Designing a nanobody against a bacterial STAS domain

A helical surface that mixes hydrophobic side chains with acidic and basic ones poses a chemical problem: a binder has to cover the nonpolar parts without burying charges that lack partners. The target here, a bacterial STAS domain-containing protein, presents such a surface. All structures are predicted, and every outcome is computed from them rather than measured.

Target sequence: MTLRIVKISDGARTVLKLSGRIQARDIEKLREQMDGLIRGTVLDLQEVTLVDVEVVRFLGLCEAAGVELAHCSPYIREWLFREQVAGEES

Starting nanobody: EVQLVESGGGLVQPGRSLTLSCAASGFTIRNRIMGWYRQAPGKQRELVAAIDLDLTLYADSVKGRFTISRDNAKNSIYLQMNSLRPEDTALYYCAAIERGPDGNSAYWGQGTQVTVSS

Computed backbone of the complex, before any changes:
Amino acid sequence: MTLRIVKISDGARTVLKLSGRIQARDIEKLREQMDGLIRGTVLDLQEVTLVDVEVVRFLGLCEAAGVELAHCSPYIREWLFREQVAGEES
Amino acid sequence: EVQLVESGGGLVQPGRSLTLSCAASGFTIRNRIMGWYRQAPGKQRELVAAIDLDLTLYADSVKGRFTISRDNAKNSIYLQMNSLRPEDTALYYCAAIERGPDGNSAYWGQGTQVTVSS
Repeated sequence: MTLRIVKISDGARTVLKLSGRIQARDIEKLREQMDGLIRGTVLDLQEVTLVDVEVVRFLGLCEAAGVELAHCSPYIREWLFREQVAGEES
Repeated sequence: EVQLVESGGGLVQPGRSLTLSCAASGFTIRNRIMGWYRQAPGKQRELVAAIDLDLTLYADSVKGRFTISRDNAKNSIYLQMNSLRPEDTALYYCAAIERGPDGNSAYWGQGTQVTVSS
């Protein structure tokens, strides 16, 4: 199961549709696809099956920077929140 | 009381460098998402750089010229700005991101002015 990225622009927004497993080594590939597009960029997670913890932190960083996370599962949402809380408690 | 205090802004010539600093108090920055944002007159506030642990993200307009860094012992983040251009002129804000169950919010500093002009 390998990460696939489909980039779709609709004039005002750019959507990166992500499919499969996102691994820590895929972060640079995502970063390259998002260059200069942070504002108005959507990461569509509908077809994402698995993510590594480093990817969860990267998705959180993207969202904080202004990237929208679409179809983010409750599992990933909860993990994003827990990663912040765990860090604050350390 | 949460506070973020930016410093290091000023007037510089194009091509020169500046280092911005942001000191946080009332919370520790360790494992928290921190960022630099900027707002030029008549423009919307935009991301410049963000950092979480070792992960960084840069706006395309500053990539390769600006570097965000963090010093947990000093509870501070920095922005090294090289090869400054007139387009970099803006009020630069430090931000700390707070994730809540109902969404994200941010703590903002007061800003430090950077003006790049010949």

Numbering is sequential along each chain and follows no antibody scheme. Target residues are always labelled as such; all others belong to the binder.

In the starting model, CDR2 lays L53, L55 and L57 along target R57, F58 and L61, while D52 forms a salt bridge with target R57. In CDR1, I33 covers target G60, L61 and A64. From CDR3, R99 pairs with target E63 and lies against target L80 and Q84. Each variant is made from the best design so far and compared with it, and substitutions carry forward only when the variant ranks better.

N31→D + I51→L + L55→I ranks far worse. Originally, N31 hydrogen-bonds with target R57 and G87, I51 grazes target L61, and L55 rests on target R57 and F58. The variant cannot be placed reliably on the target, so its contacts are unknown and no single substitution can be blamed.

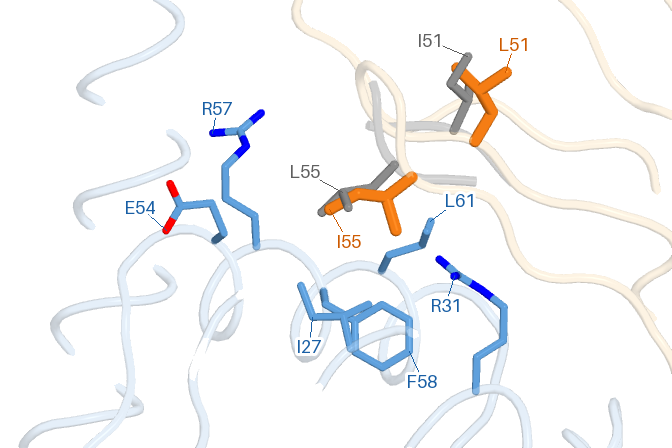
L55→I and I51→L near target R57, F58 and L61, with old side chains gray, new ones orange and target residues blue. Throughout, dashed lines are the polar contacts of just the one model drawn; only those that persist from model to model count as bonds in the text.

With D52→K + L55→D, predicted binding is greatly reduced. No dependable complex emerges, but the old contacts suggest why. Lysine puts a positive charge where aspartate pairs with target R57, and the new aspartate replaces a leucine well suited to the ring of target F58.

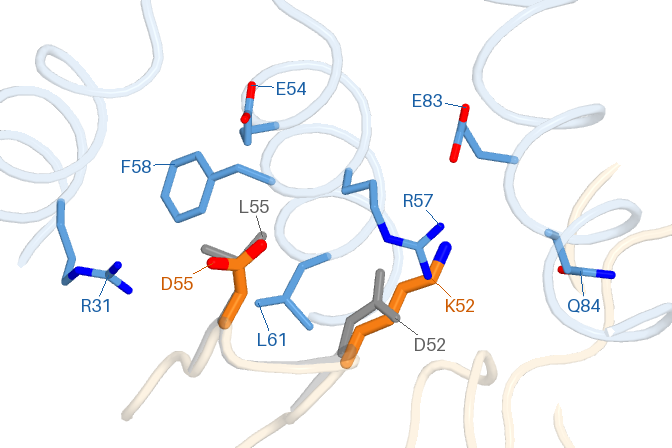
L55→D and D52→K near target R57 and F58, with the variant laid onto the earlier pose.

R32→Y + L53→I + R99→K makes the modelled interaction weaker. Y32 gives up the salt bridge to target E88, while I53 still contacts target R57. K99 keeps the salt bridge to target E63 but loses contact with target L80 and the hydrogen bonds to target G60 and Q84. Charge alone seems to reproduce only part of what arginine does here.

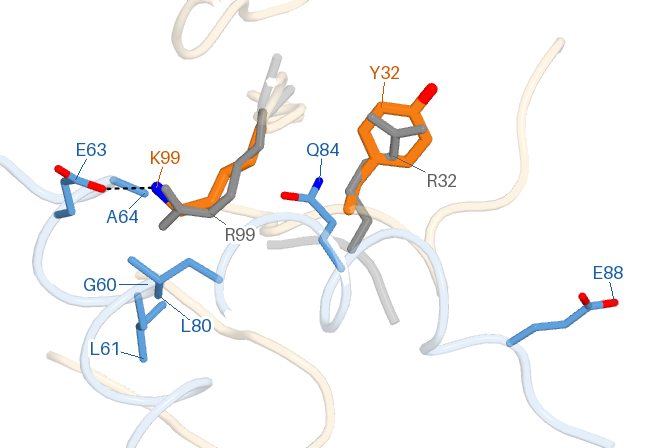
R99→K and R32→Y with target E63, L80, Q84 and E88.

Under D52→P + R99→H, the modelled interface deteriorates sharply. The binder's placement becomes uncertain. Proline cannot pair with target R57, and histidine, shorter than arginine and mostly neutral, is a poorer partner for target E63, so two salt bridges are probably lost together.

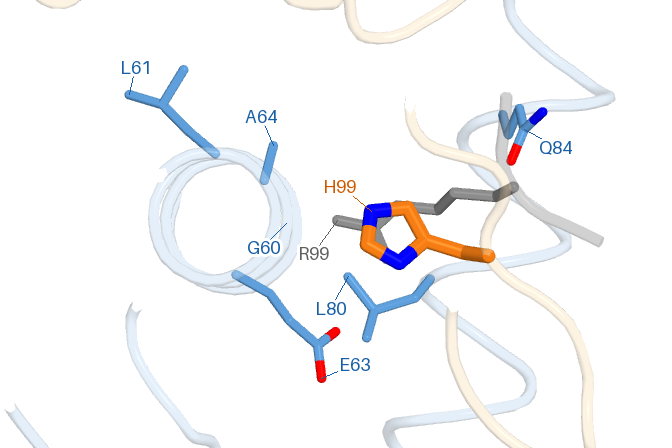
R99→H beside target G60, E63 and Q84.

L53→G + Y58→Q + R99→K ranks far worse, and the model finds no convincing arrangement. Glycine removes the side chain lying against target R57, whereas Y58 has only a glancing contact with target I38 to lose. The earlier K99 variant still docks, so lysine alone is unlikely to explain this result.

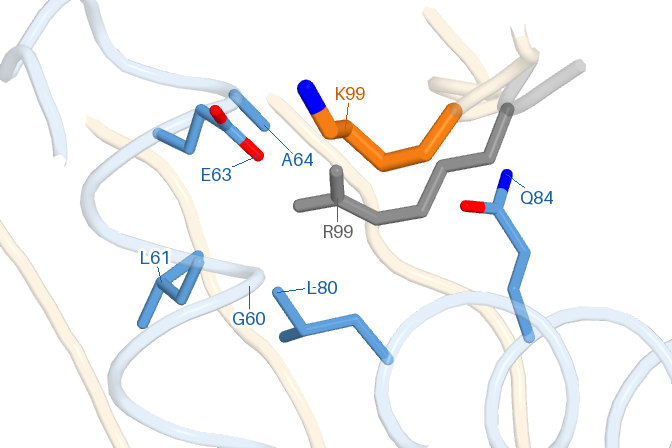
R99→K beside target E63, L80 and Q84.

With D52→Y + D54→K + L55→Y, predicted binding is greatly improved. Y52 trades the salt bridge for packing against target R57 and L61. Position 54, previously without a stable partner, now forms a salt bridge with target E54. Y55 retains target F58, reaches target I27 and hydrogen-bonds to target E54. Tyrosine's broad ring and polar tip plausibly suit this mixed surface, though the three contributions cannot be separated. All three carry forward.

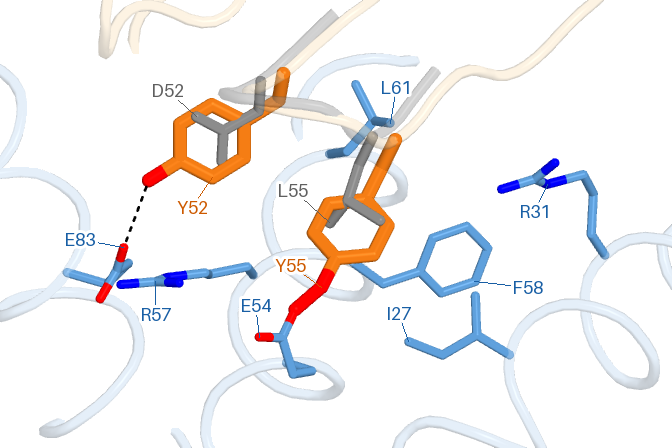
L55→Y and D52→Y among target I27, E54, R57, F58 and L61.

Y52→W + Y55→N is expected to reduce affinity substantially. W52 stays against target R57 but exchanges target L61 for target G60, E83 and Q84. N55 keeps only target F58, and R99 loses some packing too. A larger ring at one position apparently cannot make up for a smaller side chain at the other.

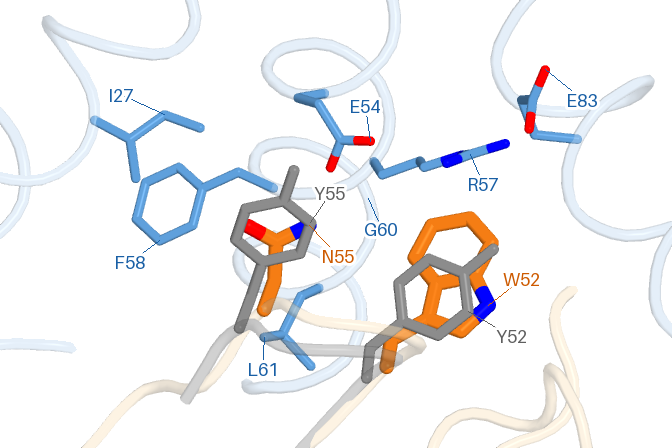
Y55→N and Y52→W among target I27, R57, F58 and E83.

The modelled interaction gets weaker with N31→H + K54→R + Y55→I. H31 touches target G87 as before. R54, although still positive, loses the salt bridge to target E54. I55 contacts target R57, F58 and L61 but no longer reaches target I27 or E54. Releasing that glutamate at both positions is a likely cost.

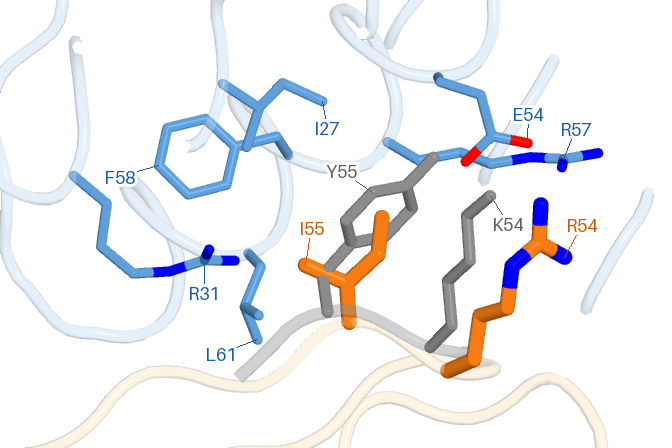
Y55→I and K54→R near target I27, E54 and F58.

For N31→R + R32→L + Y55→P, predicted binding is much reduced, and no reliable complex forms in the model. N31 and R32 previously contact target G87 and E88. Proline lacks the reach and hydroxyl of Y55 and restricts the backbone, which may disturb CDR2.

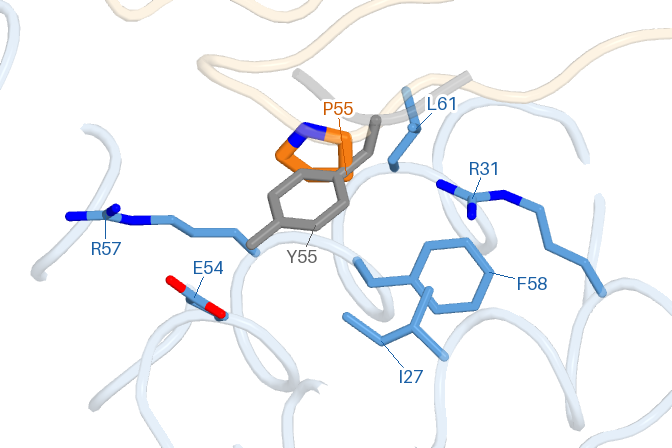
Y55→P near target I27, E54 and F58.

R99→Y + G100→R ranks worse. Y99 hydrogen-bonds to target R77 and lies against target L80, F81 and Q84, while R100 merely brushes target F81. These contacts apparently do not repay the lost salt bridge to target E63 and hydrogen bonds to the target backbone.

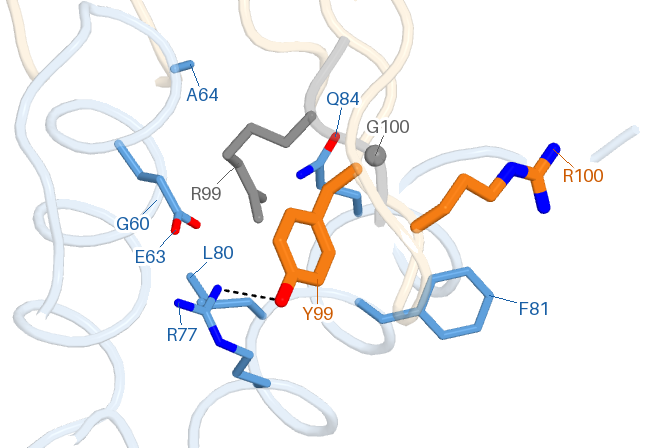
R99→Y and G100→R with target E63, R77, L80 and F81.

I33→Y + G100→R + D102→R is expected to enhance affinity. Y33 keeps isoleucine's contacts with target L61 and A64 and adds target G60 and Q84. Glycine and alanine leave a shallow patch on a helix, which a flat ring can cover. Neither arginine has a lasting target contact, though their added positive charge could matter indirectly. This becomes the best design so far.

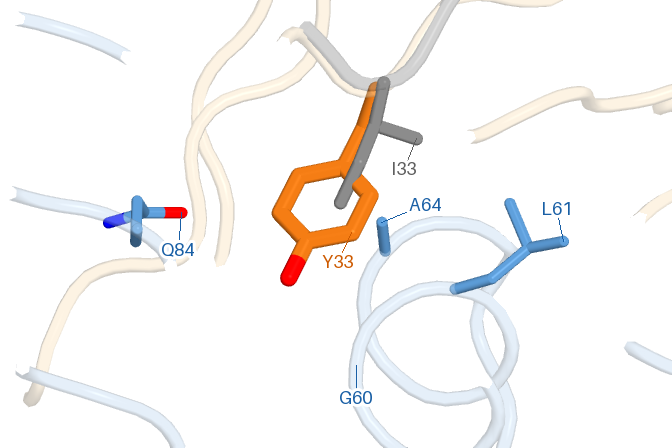
I33→Y with target G60, L61, A64 and Q84.

The modelled interface deteriorates with T56→S + A59→P + I97→R. The backbone of S56 gains a hydrogen bond to target R31, R97 adds one to target A64, and P59 stays peripheral. Elsewhere, K63 gains a salt bridge to target D35, while L57 and R99 lose some packing. These mixed changes do not clearly explain the outcome.

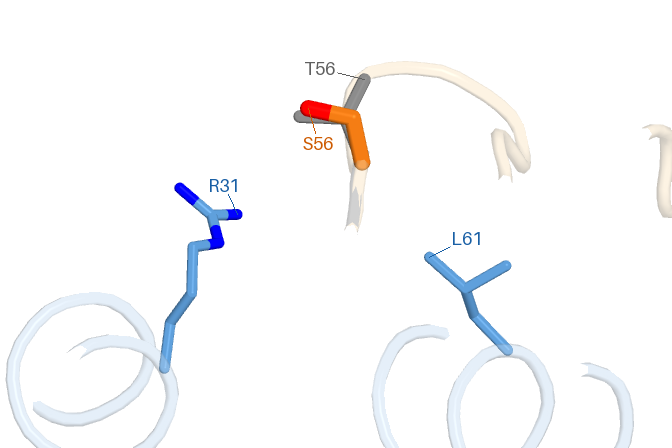
T56→S near target R31 and L61.

Y52→R + R99→H makes the modelled interaction far weaker. R52 pairs with target E83 but brings positive charge close to target R57, where tyrosine had packed. H99 offers target E63 a hydrogen bond in place of a salt bridge. K54 also loses its pairing with target E54, suggesting that the disturbance spreads along CDR2.

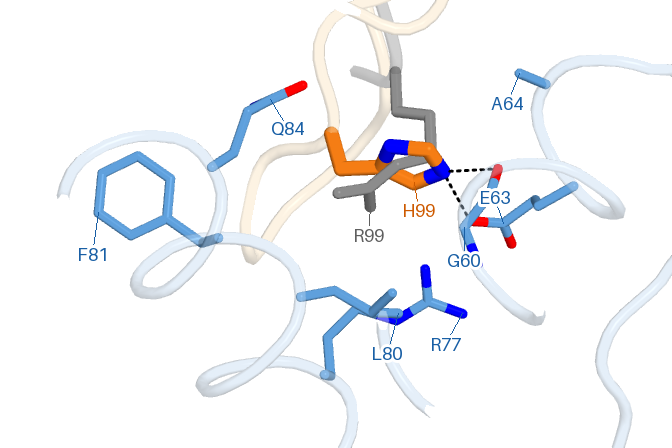
R99→H among target G60, E63, L80 and Q84.

Y33→I + K54→D + Y55→L, which restores three starting residues, ranks worse. I33 covers target L61 and A64 but no longer target G60 or Q84. D54 cannot form the salt bridge with target E54, and L55 keeps target R57 and F58 while losing target I27 and E54. This supports the collective value of the two rings and the lysine.

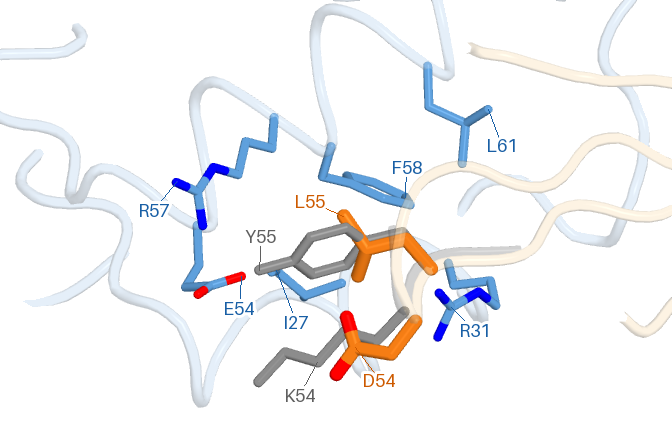
Y55→L and K54→D near target I27, E54, R57 and F58.

With Y58→F + A106→H, the modelled interface improves. Y58 only skims target R31 and I38, F58 has no persistent partner, and position 106 has none before or after. Direct contacts therefore leave the gain unexplained. Both substitutions are kept.

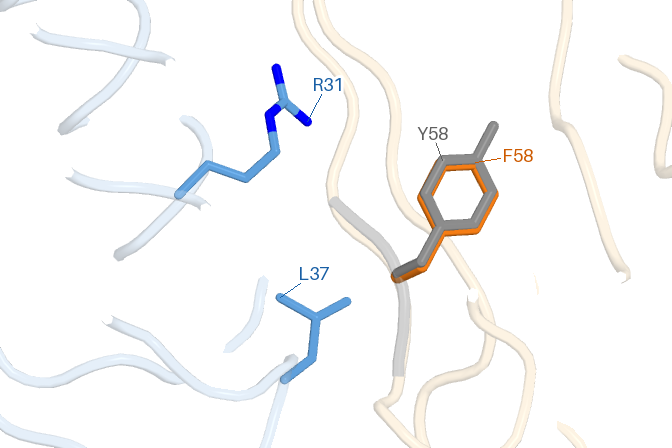
Y58→F near target R31 and L37.

Y33→S + L57→F + R99→K is expected to reduce affinity greatly. The prediction settles on no trustworthy placement. Serine removes the ring over target G60 and A64, phenylalanine may crowd leucine's place against target F58, L61 and C62, and lysine offers fewer hydrogen bonds than arginine. Any of these could contribute.

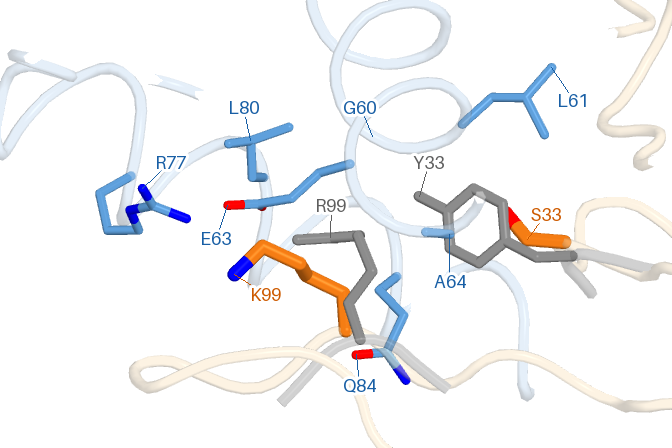
R99→K and Y33→S with target G60, E63, A64 and Q84.

With T28→H + Y52→E + R99→I, predicted binding is reduced. H28 makes only a faint new contact with target E88. E52 retains target L61 but loses target R57 and E83, forming no salt bridge despite its charge. I99 keeps target A64 and Q84 but cannot pair with target E63. Losses in both loops probably add up.

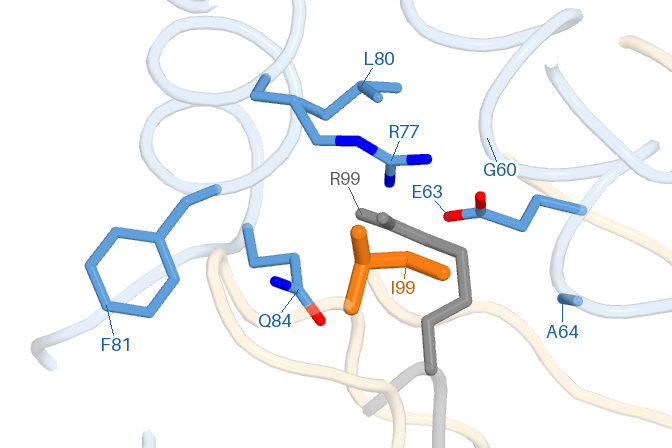
R99→I among target E63, A64, L80 and Q84.

The best design overall carries I33→Y + D52→Y + D54→K + L55→Y + Y58→F + G100→R + D102→R + A106→H. It ranks far better than the start, and its interface is predicted with confidence.

Final sequence: EVQLVESGGGLVQPGRSLTLSCAASGFTIRNRYMGWYRQAPGKQRELVAAIYLKYTLFADSVKGRFTISRDNAKNSIYLQMNSLRPEDTALYYCAAIERRPRGNSHYWGQGTQVTVSS

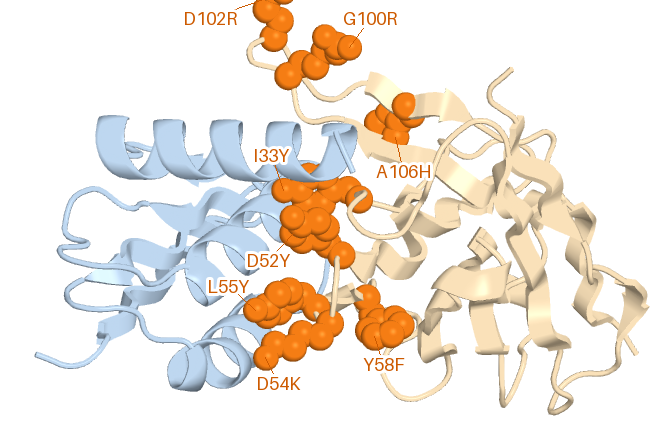
The final complex, with the target pale blue, the binder pale orange and side chains that differ from the start as orange spheres.

The predictions favor a binder that covers the helix from target E54 to A64 with aromatic rings and forms a salt bridge near each end. Tyrosine suits position 33 over target G60, L61 and A64, position 52 against target R57 and L61, and position 55 against target I27, E54 and F58. Leucines at 53 and 57 complete this packing.

For the salt bridges, the predictions favor lysine at 54 facing target E54 and arginine at 99 facing target E63, where it also packs and hydrogen-bonds to the target backbone. Every variant that replaces R99 ranks lower, although each changes something else as well. Because substitutions always come in groups, all these individual preferences are inferences. F58, R100, R102 and H106 accompany gains without a clear contact role.

The things to avoid, by these predictions, are shrinking the rings at 33 and 55, placing positive charge at 52 beside target R57, and putting proline or glycine at the contacting positions 52, 53 and 55. Lysine and arginine should not be assumed interchangeable at 54 or 99, since the same charge gives different modelled contacts.